# Swapping side chains on a minibinder against a DksA C4-type protein

The target is a DksA C4-type domain-containing protein from Actinomycetota, possibly a single domain of it.

Target sequence: MDDPFDHIRARFSRLYEPYISIGKGWYPLLLELDAELTTIDPDLRYAQIKEKWGELRVYTTSDIDVVRAAIHRAEAKSRITCESCGAAGSMCKRGSWYRTLCESCAAESNYVPHQAR

Starting 65-residue minibinder: QESLAQRFIEIAEDDPEEALAFLKAVQPPRELDEEAREDLAIIMAYLRQQGYPGIAEQVVRKRFL

Folding the sequences together gives this model.
Amino acid sequence: MDDPFDHIRARFSRLYEPYISIGKGWYPLLLELDAELTTIDPDLRYAQIKEKWGELRVYTTSDIDVVRAAIHRAEAKSRITCESCGAAGSMCKRGSWYRTLCESCAAESNYVPHQAR
Amino acid sequence: QESLAQRFIEIAEDDPEEALAFLKAVQPPRELDEEAREDLAIIMAYLRQQGYPGIAEQVVRKRFL
């Protein structure tokens, strides 16, 4: 797959395969996060970058407070950004599967809104 | 062949209390080579990122460092 993540994959720990398992709607979130992390901690290595329970998850070698805050902000943005297309979205479910999707992407894949008040 | 950090995170994503028990029980690496140090850095970063109590960090420091 042609992807813009070559620099990100090169920053993975050798302990991990450099898999990046997220939908295209979150590509800008990840690219912005990586640029920010490169400035804060250029020696940081990634362990995992994935979607889990409808949220972006990013695990690294860095325990610096500013890195942690940047990751939390990106994860928070993922909870309101359609993973499929990048439009404003919210948590949706289909059976036991959770994703953050906009209304039209949810409808296309038979997801329904999931409200956790 | 899963690393210590991979095993820990796999448990921790589903059951944080079981993950802490894992850290207390697992045999530490025999050597603190570059891979072991990176493994432990990933675990320490995860603990802080997920908001584990400070005792979890102390377990890692006491048993592994």

The target's site centres on strands carrying K50, K52, R57 and Y59. Around them lie loop residues S13 to Y16 and T61 to D63, and a helix presenting R68, I71, H72 and E75. The binder meets this surface with helices 1 and 3.

All structures and binding effects here come from prediction, not laboratory testing. Each mutant is built on and compared with the parent sequence, the best design so far.

## 1. D39S+I42A+R48H

The predicted outcome of D39S+I42A+R48H is a large loss of binding. No reliable pose emerges. In the parent, binder D39 touches target L15, I42 nestles against target Y16, A47 and T61, and R48 forms a salt bridge with target D63. Smaller side chains plausibly weaken both packing and charge pairing.

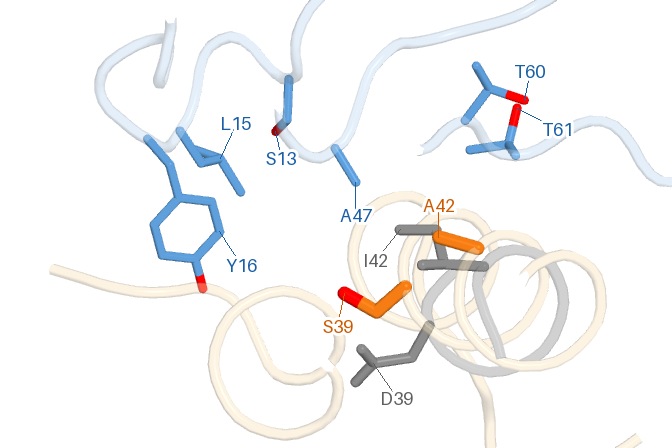
I42A and D39S near target L15, Y16, A47 and T61, with old side chains gray, new ones orange and target residues blue. Throughout, dashed lines are the polar contacts of just the one model drawn; the discussion ignores those that don't recur across predictions.

## 2. Q6L+E13Y+Q49L

The Q6L+E13Y+Q49L substitutions sharply reduce predicted affinity, leaving the pose uncertain. Binder E13 normally pairs with target K50 and K52, while binder Q49 hydrogen-bonds to target V58, H72 and E75. Tyrosine lacks the charge and leucine the polar tip, which may explain the loss.

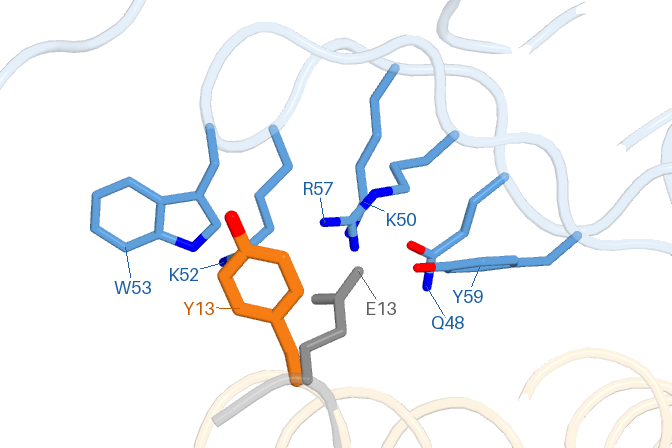
E13Y laid onto the parent's pose, near target K50, K52 and Y59.

## 3. Q6D+E35Q

With Q6D+E35Q applied, binding is presumably reduced. Binder position 6 trades its backbone hydrogen bond with target Y16 for a bond to target Q48, while position 35 stays against target L15. Binder S3 gains a bond to Y16, but Q49 loses its bond to target E75, suggesting an unfavorable shift overall.

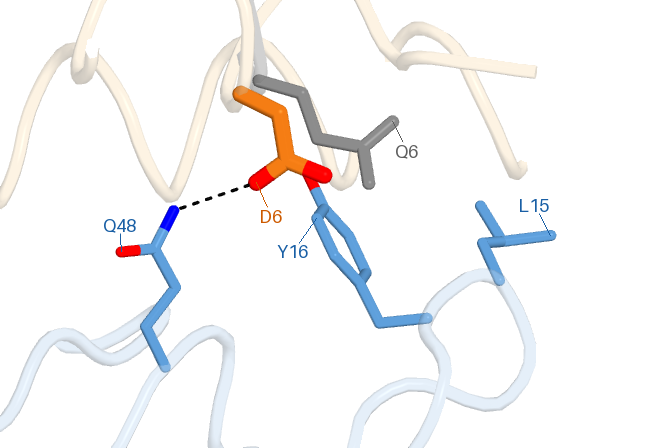
Q6D near target L15, Y16 and Q48.

## 4. Q6H+D39N

Carrying Q6H+D39N, the modelled complex appears more stable, and this mutant becomes the parent sequence. Binder H6 retains the backbone bond and packing with target Y16, and N39 still touches target L15. These unchanged contacts do not explain the gain, though removing a charge beside leucine could help.

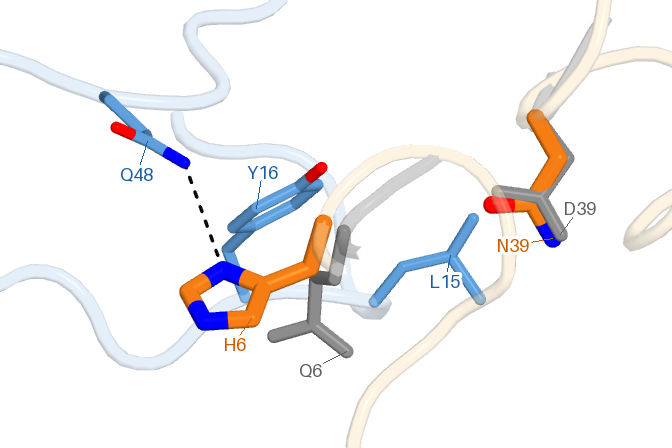
Q6H and D39N near target L15 and Y16.

## 5. E38N+Y46F+Q49R

The computed outcome of E38N+Y46F+Q49R is a large loss of binding, with no dependable pose. The swaps alter binder E38's bond to target S13, Y46's contact with target Y59, and Q49's hydrogen-bond network. Arginine may be too long for that network.

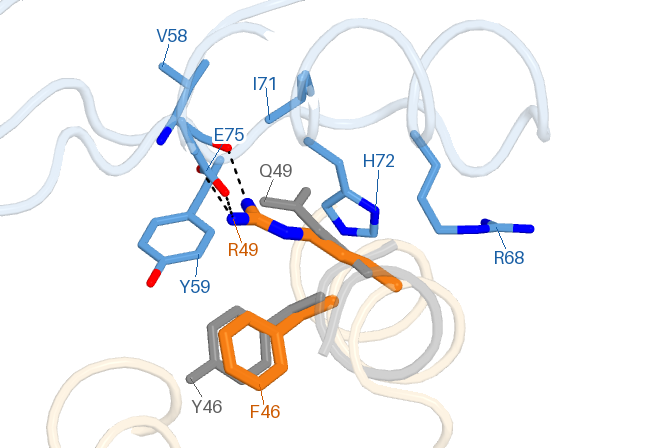
Q49R and Y46F near target V58, Y59, H72 and E75.

## 6. E2P+S3P+L4I

The E2P+S3P+L4I substitutions are neutral for predicted affinity and are not kept. Binder positions 2 and 4 make no lasting target contact before or after. P3 settles against target L15, which serine only grazed, without evident benefit.

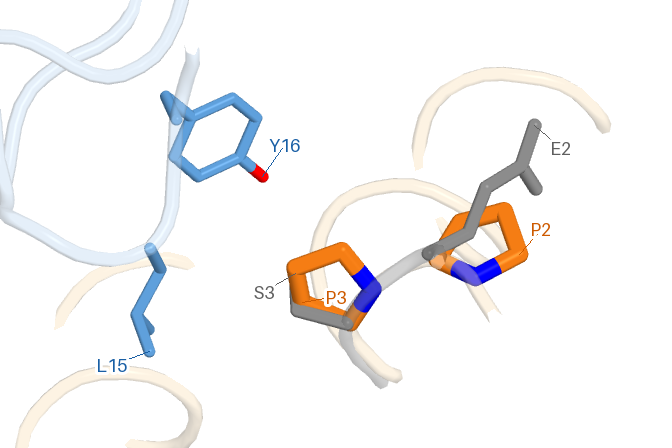
S3P and E2P near target L15 and Y16.

## 7. A5M+A45R+Q50H

With A5M+A45R+Q50H applied, predicted binding is greatly reduced and the pose is unresolved. Binder A5 and Q50 only brush the target, but A45 sits against target S62 and D63. Arginine may crowd this loop, although any of the swaps could contribute.

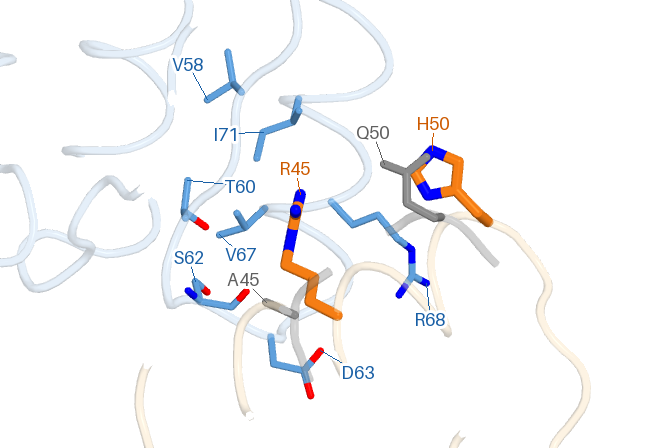
A45R and Q50H near target S62, D63 and R68.

## 8. I42S+A45I

Carrying I42S+A45I, the modelled complex appears far less stable and has no trustworthy pose. Serine probably leaves a gap where binder I42 met target Y16, A47 and T61, while isoleucine adds branched bulk beside target S62 and D63.

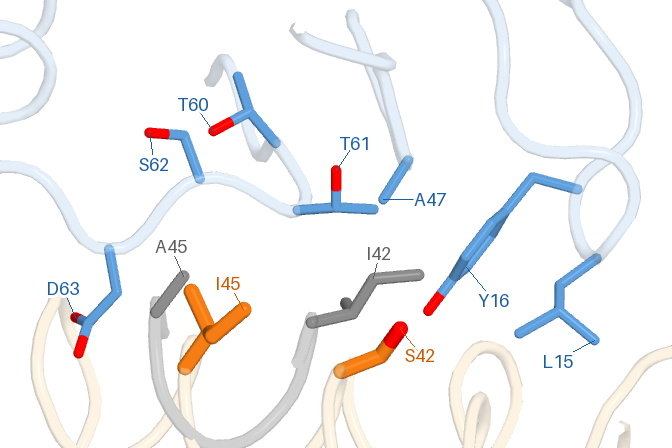
A45I and I42S near target Y16, A47, T61, S62 and D63.

## 9. H6Q+Y46F+Q49R

The predicted outcome of H6Q+Y46F+Q49R is a large loss of binding. Binder Q6 lacks the parent's backbone bond with target Y16, while F46 still meets target Y59. Binder R49 gains a salt bridge to target E75, but gives up bonds to V58 and H72 and approaches the positive R57. The new bridge seems poor compensation.

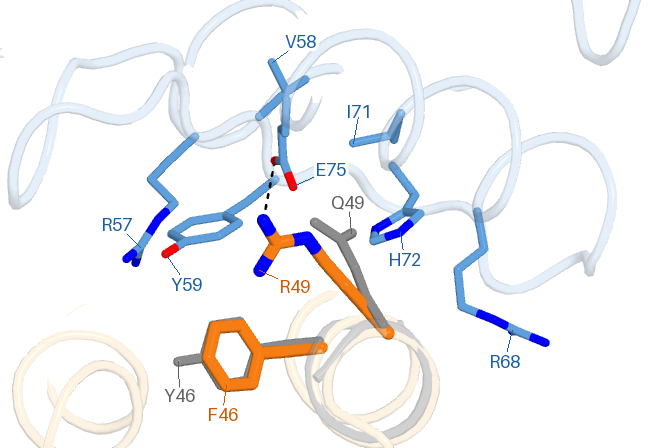
Q49R and Y46F near target R57, Y59, H72 and E75.

## 10. S3P+Y46F+Q50K

The S3P+Y46F+Q50K substitutions enhance predicted affinity, giving a new parent sequence. Binder P3 rests on target L15, and F46 preserves the contact with target Y59. Binder K50 now packs and hydrogen-bonds with Y59, despite nearby target R57, and binder D14 gains a salt bridge to target K52. No swap earns sole credit, but Y46F is evidently tolerated, casting suspicion on Q49R in mutants 5 and 9.

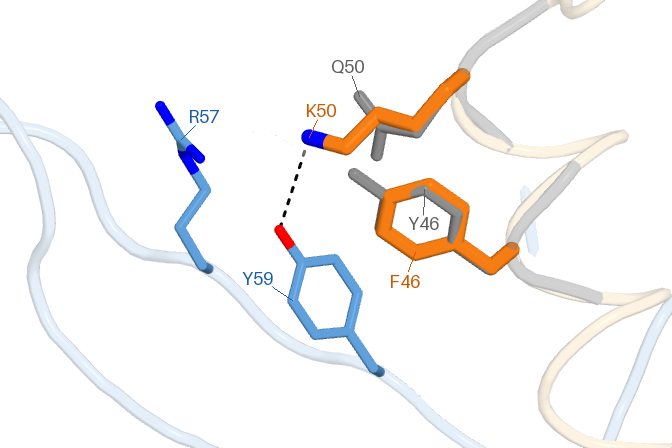
Q50K and Y46F near target R57 and Y59.

## 11. A5L+K50Q

With A5L+K50Q applied, binding is presumably much reduced. Back as glutamine, binder position 50 hardly reaches target Y59. Binder L5 finds no stable partner, P3 leaves target L15, and H6 loses its backbone bond with target Y16. Either weakened region could be responsible.

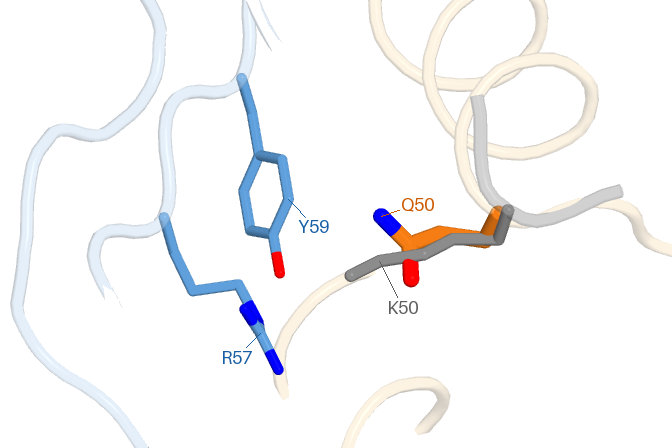
K50Q near target R57 and Y59.

## 12. E35D+A41L+A45F

Carrying E35D+A41L+A45F, the modelled complex appears less stable. Binder D35 gains a salt bridge to target R14, L41 reaches target T61, and F45 leaves target D63 for Y59, T60, R68 and I71. However, the bridge between binder D14 and target K52 disappears. The added bulk may unsettle the fit.

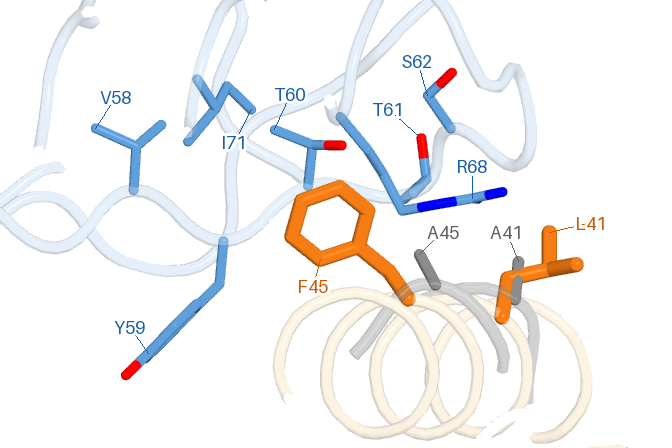
A45F and A41L near target Y59, T61, R68 and I71.

## 13. E13D+A45R

The expected outcome of E13D+A45R is a large loss of binding, without a credible pose. Aspartate keeps binder E13's charge but may be too short to reach target K50, K52 and Y59 together. Arginine at binder position 45, beside target D63, is an equally plausible cause.

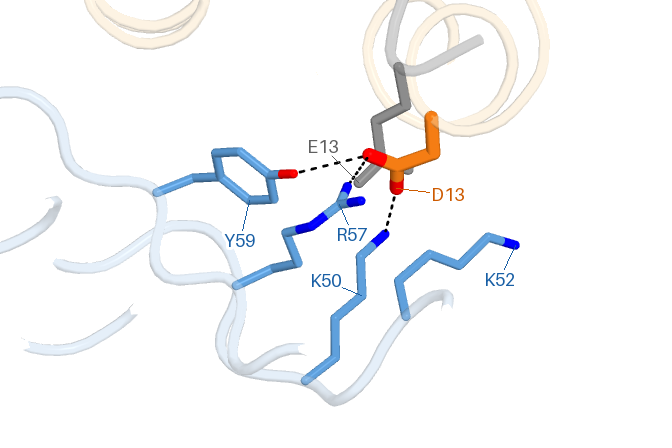
E13D near target K50, K52 and Y59.

## 14. E10K+A41I+F46M

The E10K+A41I+F46M substitutions strongly reduce predicted affinity. Binder I41 reaches target T61 and M46 still touches target Y59, but E13 stops packing on Y59 and D14 loses target K52. Binder K10 makes no lasting contact and may be repelled by target K50, which glutamate lightly touched.

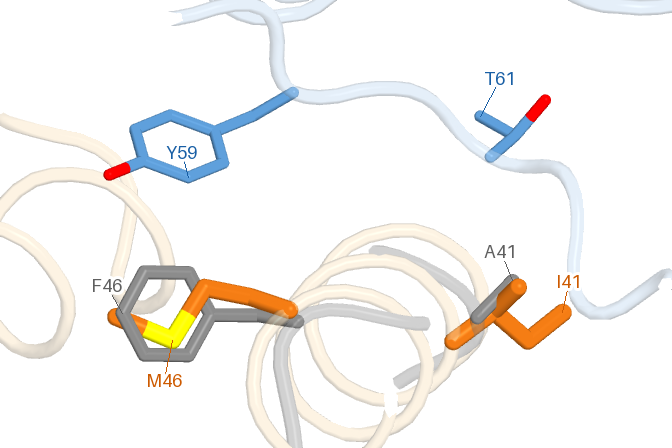
A41I and F46M near target Y59 and T61.

## 15. E35D

With E35D applied, binding is presumably maintained, and the parent sequence stays. Binder D35 keeps target L15 and adds a salt bridge to target R14, while E38 stops packing on target S13. This neutrality suggests that mutant 12's loss came from A41L, A45F or both.

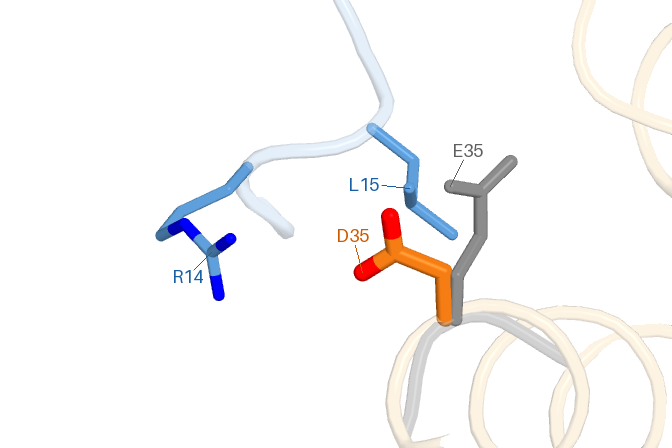
E35D near target R14 and L15.

## 16. A5S

Carrying A5S, the modelled complex appears more stable, and this mutant becomes the parent sequence. Binder A5 only skimmed target Y16, whereas serine hydrogen-bonds to it, and binder P3 now meets Y16 too. A small hydroxyl apparently offers this tyrosine something that alanine, leucine and methionine cannot.

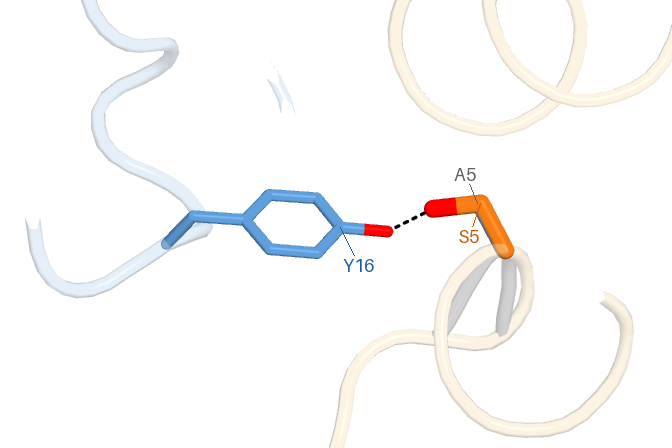
A5S beside target Y16.

## 17. P3Q+R48F

The computed outcome of P3Q+R48F is no real change in binding, so neither swap is kept. Binder Q3 holds target L15 but not Y16. Binder F48 touches target D63 without the former salt bridge, and E13 loses its bridge to target K52. A new pairing of binder E38 with target R45 may compensate.

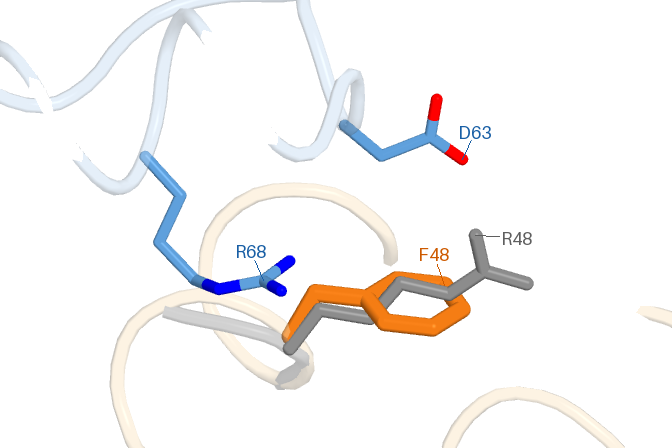
R48F near target D63 and R68.

## 18. E13H+K50I

The E13H+K50I substitutions greatly reduce predicted affinity. Binder H13 still touches target Y59, but loses the hydrogen bond to it and the bridges to target K50 and K52. Binder I50 disengages, and D14 also releases K52. Stripping the polar contacts from these strands probably accounts for the loss.

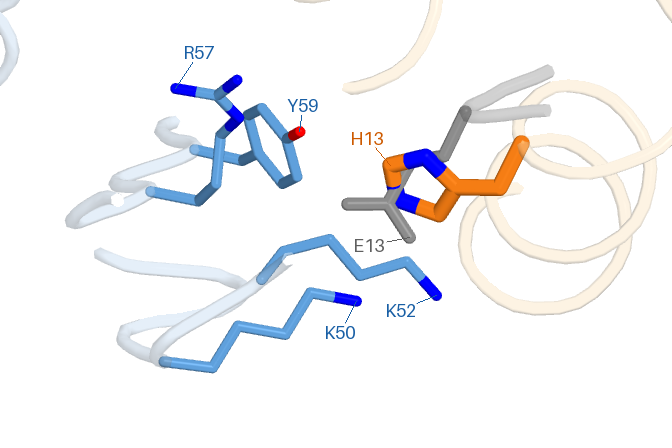
E13H near target K50, K52 and Y59.

## 19. E35F+A45V

With E35F+A45V applied, binding is presumably reduced. Binder F35 stays on target L15, and V45 adds target T61 to its contacts with S62 and D63. Yet binder Q49 loses target R68 and E75, hinting that even valine may displace helix 3.

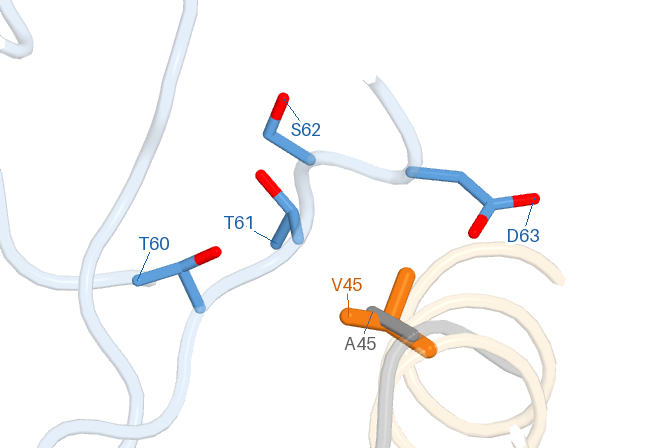
A45V near target T61, S62 and D63.

## The final design

The best design is mutant 16, which carries S3P+A5S+Q6H+D39N+Y46F+Q50K relative to the start. It is predicted to bind far better, with a confidently modelled interface.

Final sequence: QEPLSHRFIEIAEDDPEEALAFLKAVQPPRELDEEARENLAIIMAFLRQKGYPGIAEQVVRKRFL

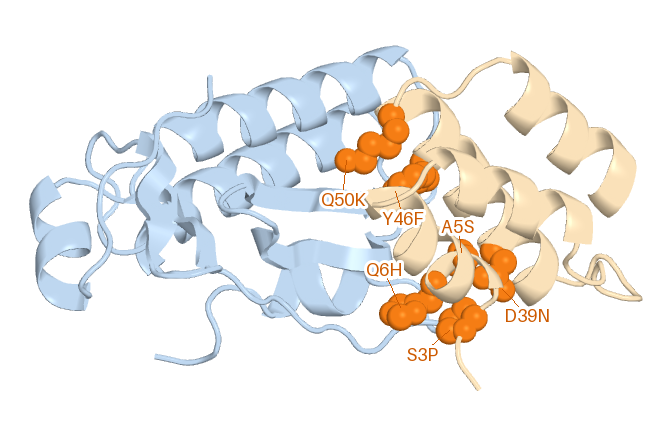
The final complex, with the target pale blue, the binder pale orange and side chains that differ from the start as orange spheres.

## What this target wants

On the strands, the predictions favor acidic binder residues facing target K50 and K52: glutamate at 13, supported by E10 and D14. Target Y59 suits packing from binder I9 and an aromatic residue at 46, plus a hydrogen bond from lysine at 50.

Around target L15 and Y16, they favor a small hydroxyl at binder position 5, histidine at 6 and a substantial hydrophobe at 42, with E38 bonding to target S13. Toward the target's helix, they favor glutamine at binder position 49, linking target V58, H72 and E75, and a small alanine at 45. Binder positions 3, 35 and 48 appear more forgiving.

The predictions discourage enlarging binder A41 or A45, shrinking I42, replacing E13 or Q49, and putting a positive charge at 10. These warnings come from combined swaps, so each is an inference. Extra contacts alone do not ensure a predicted gain, especially when existing polar contacts are lost in exchange.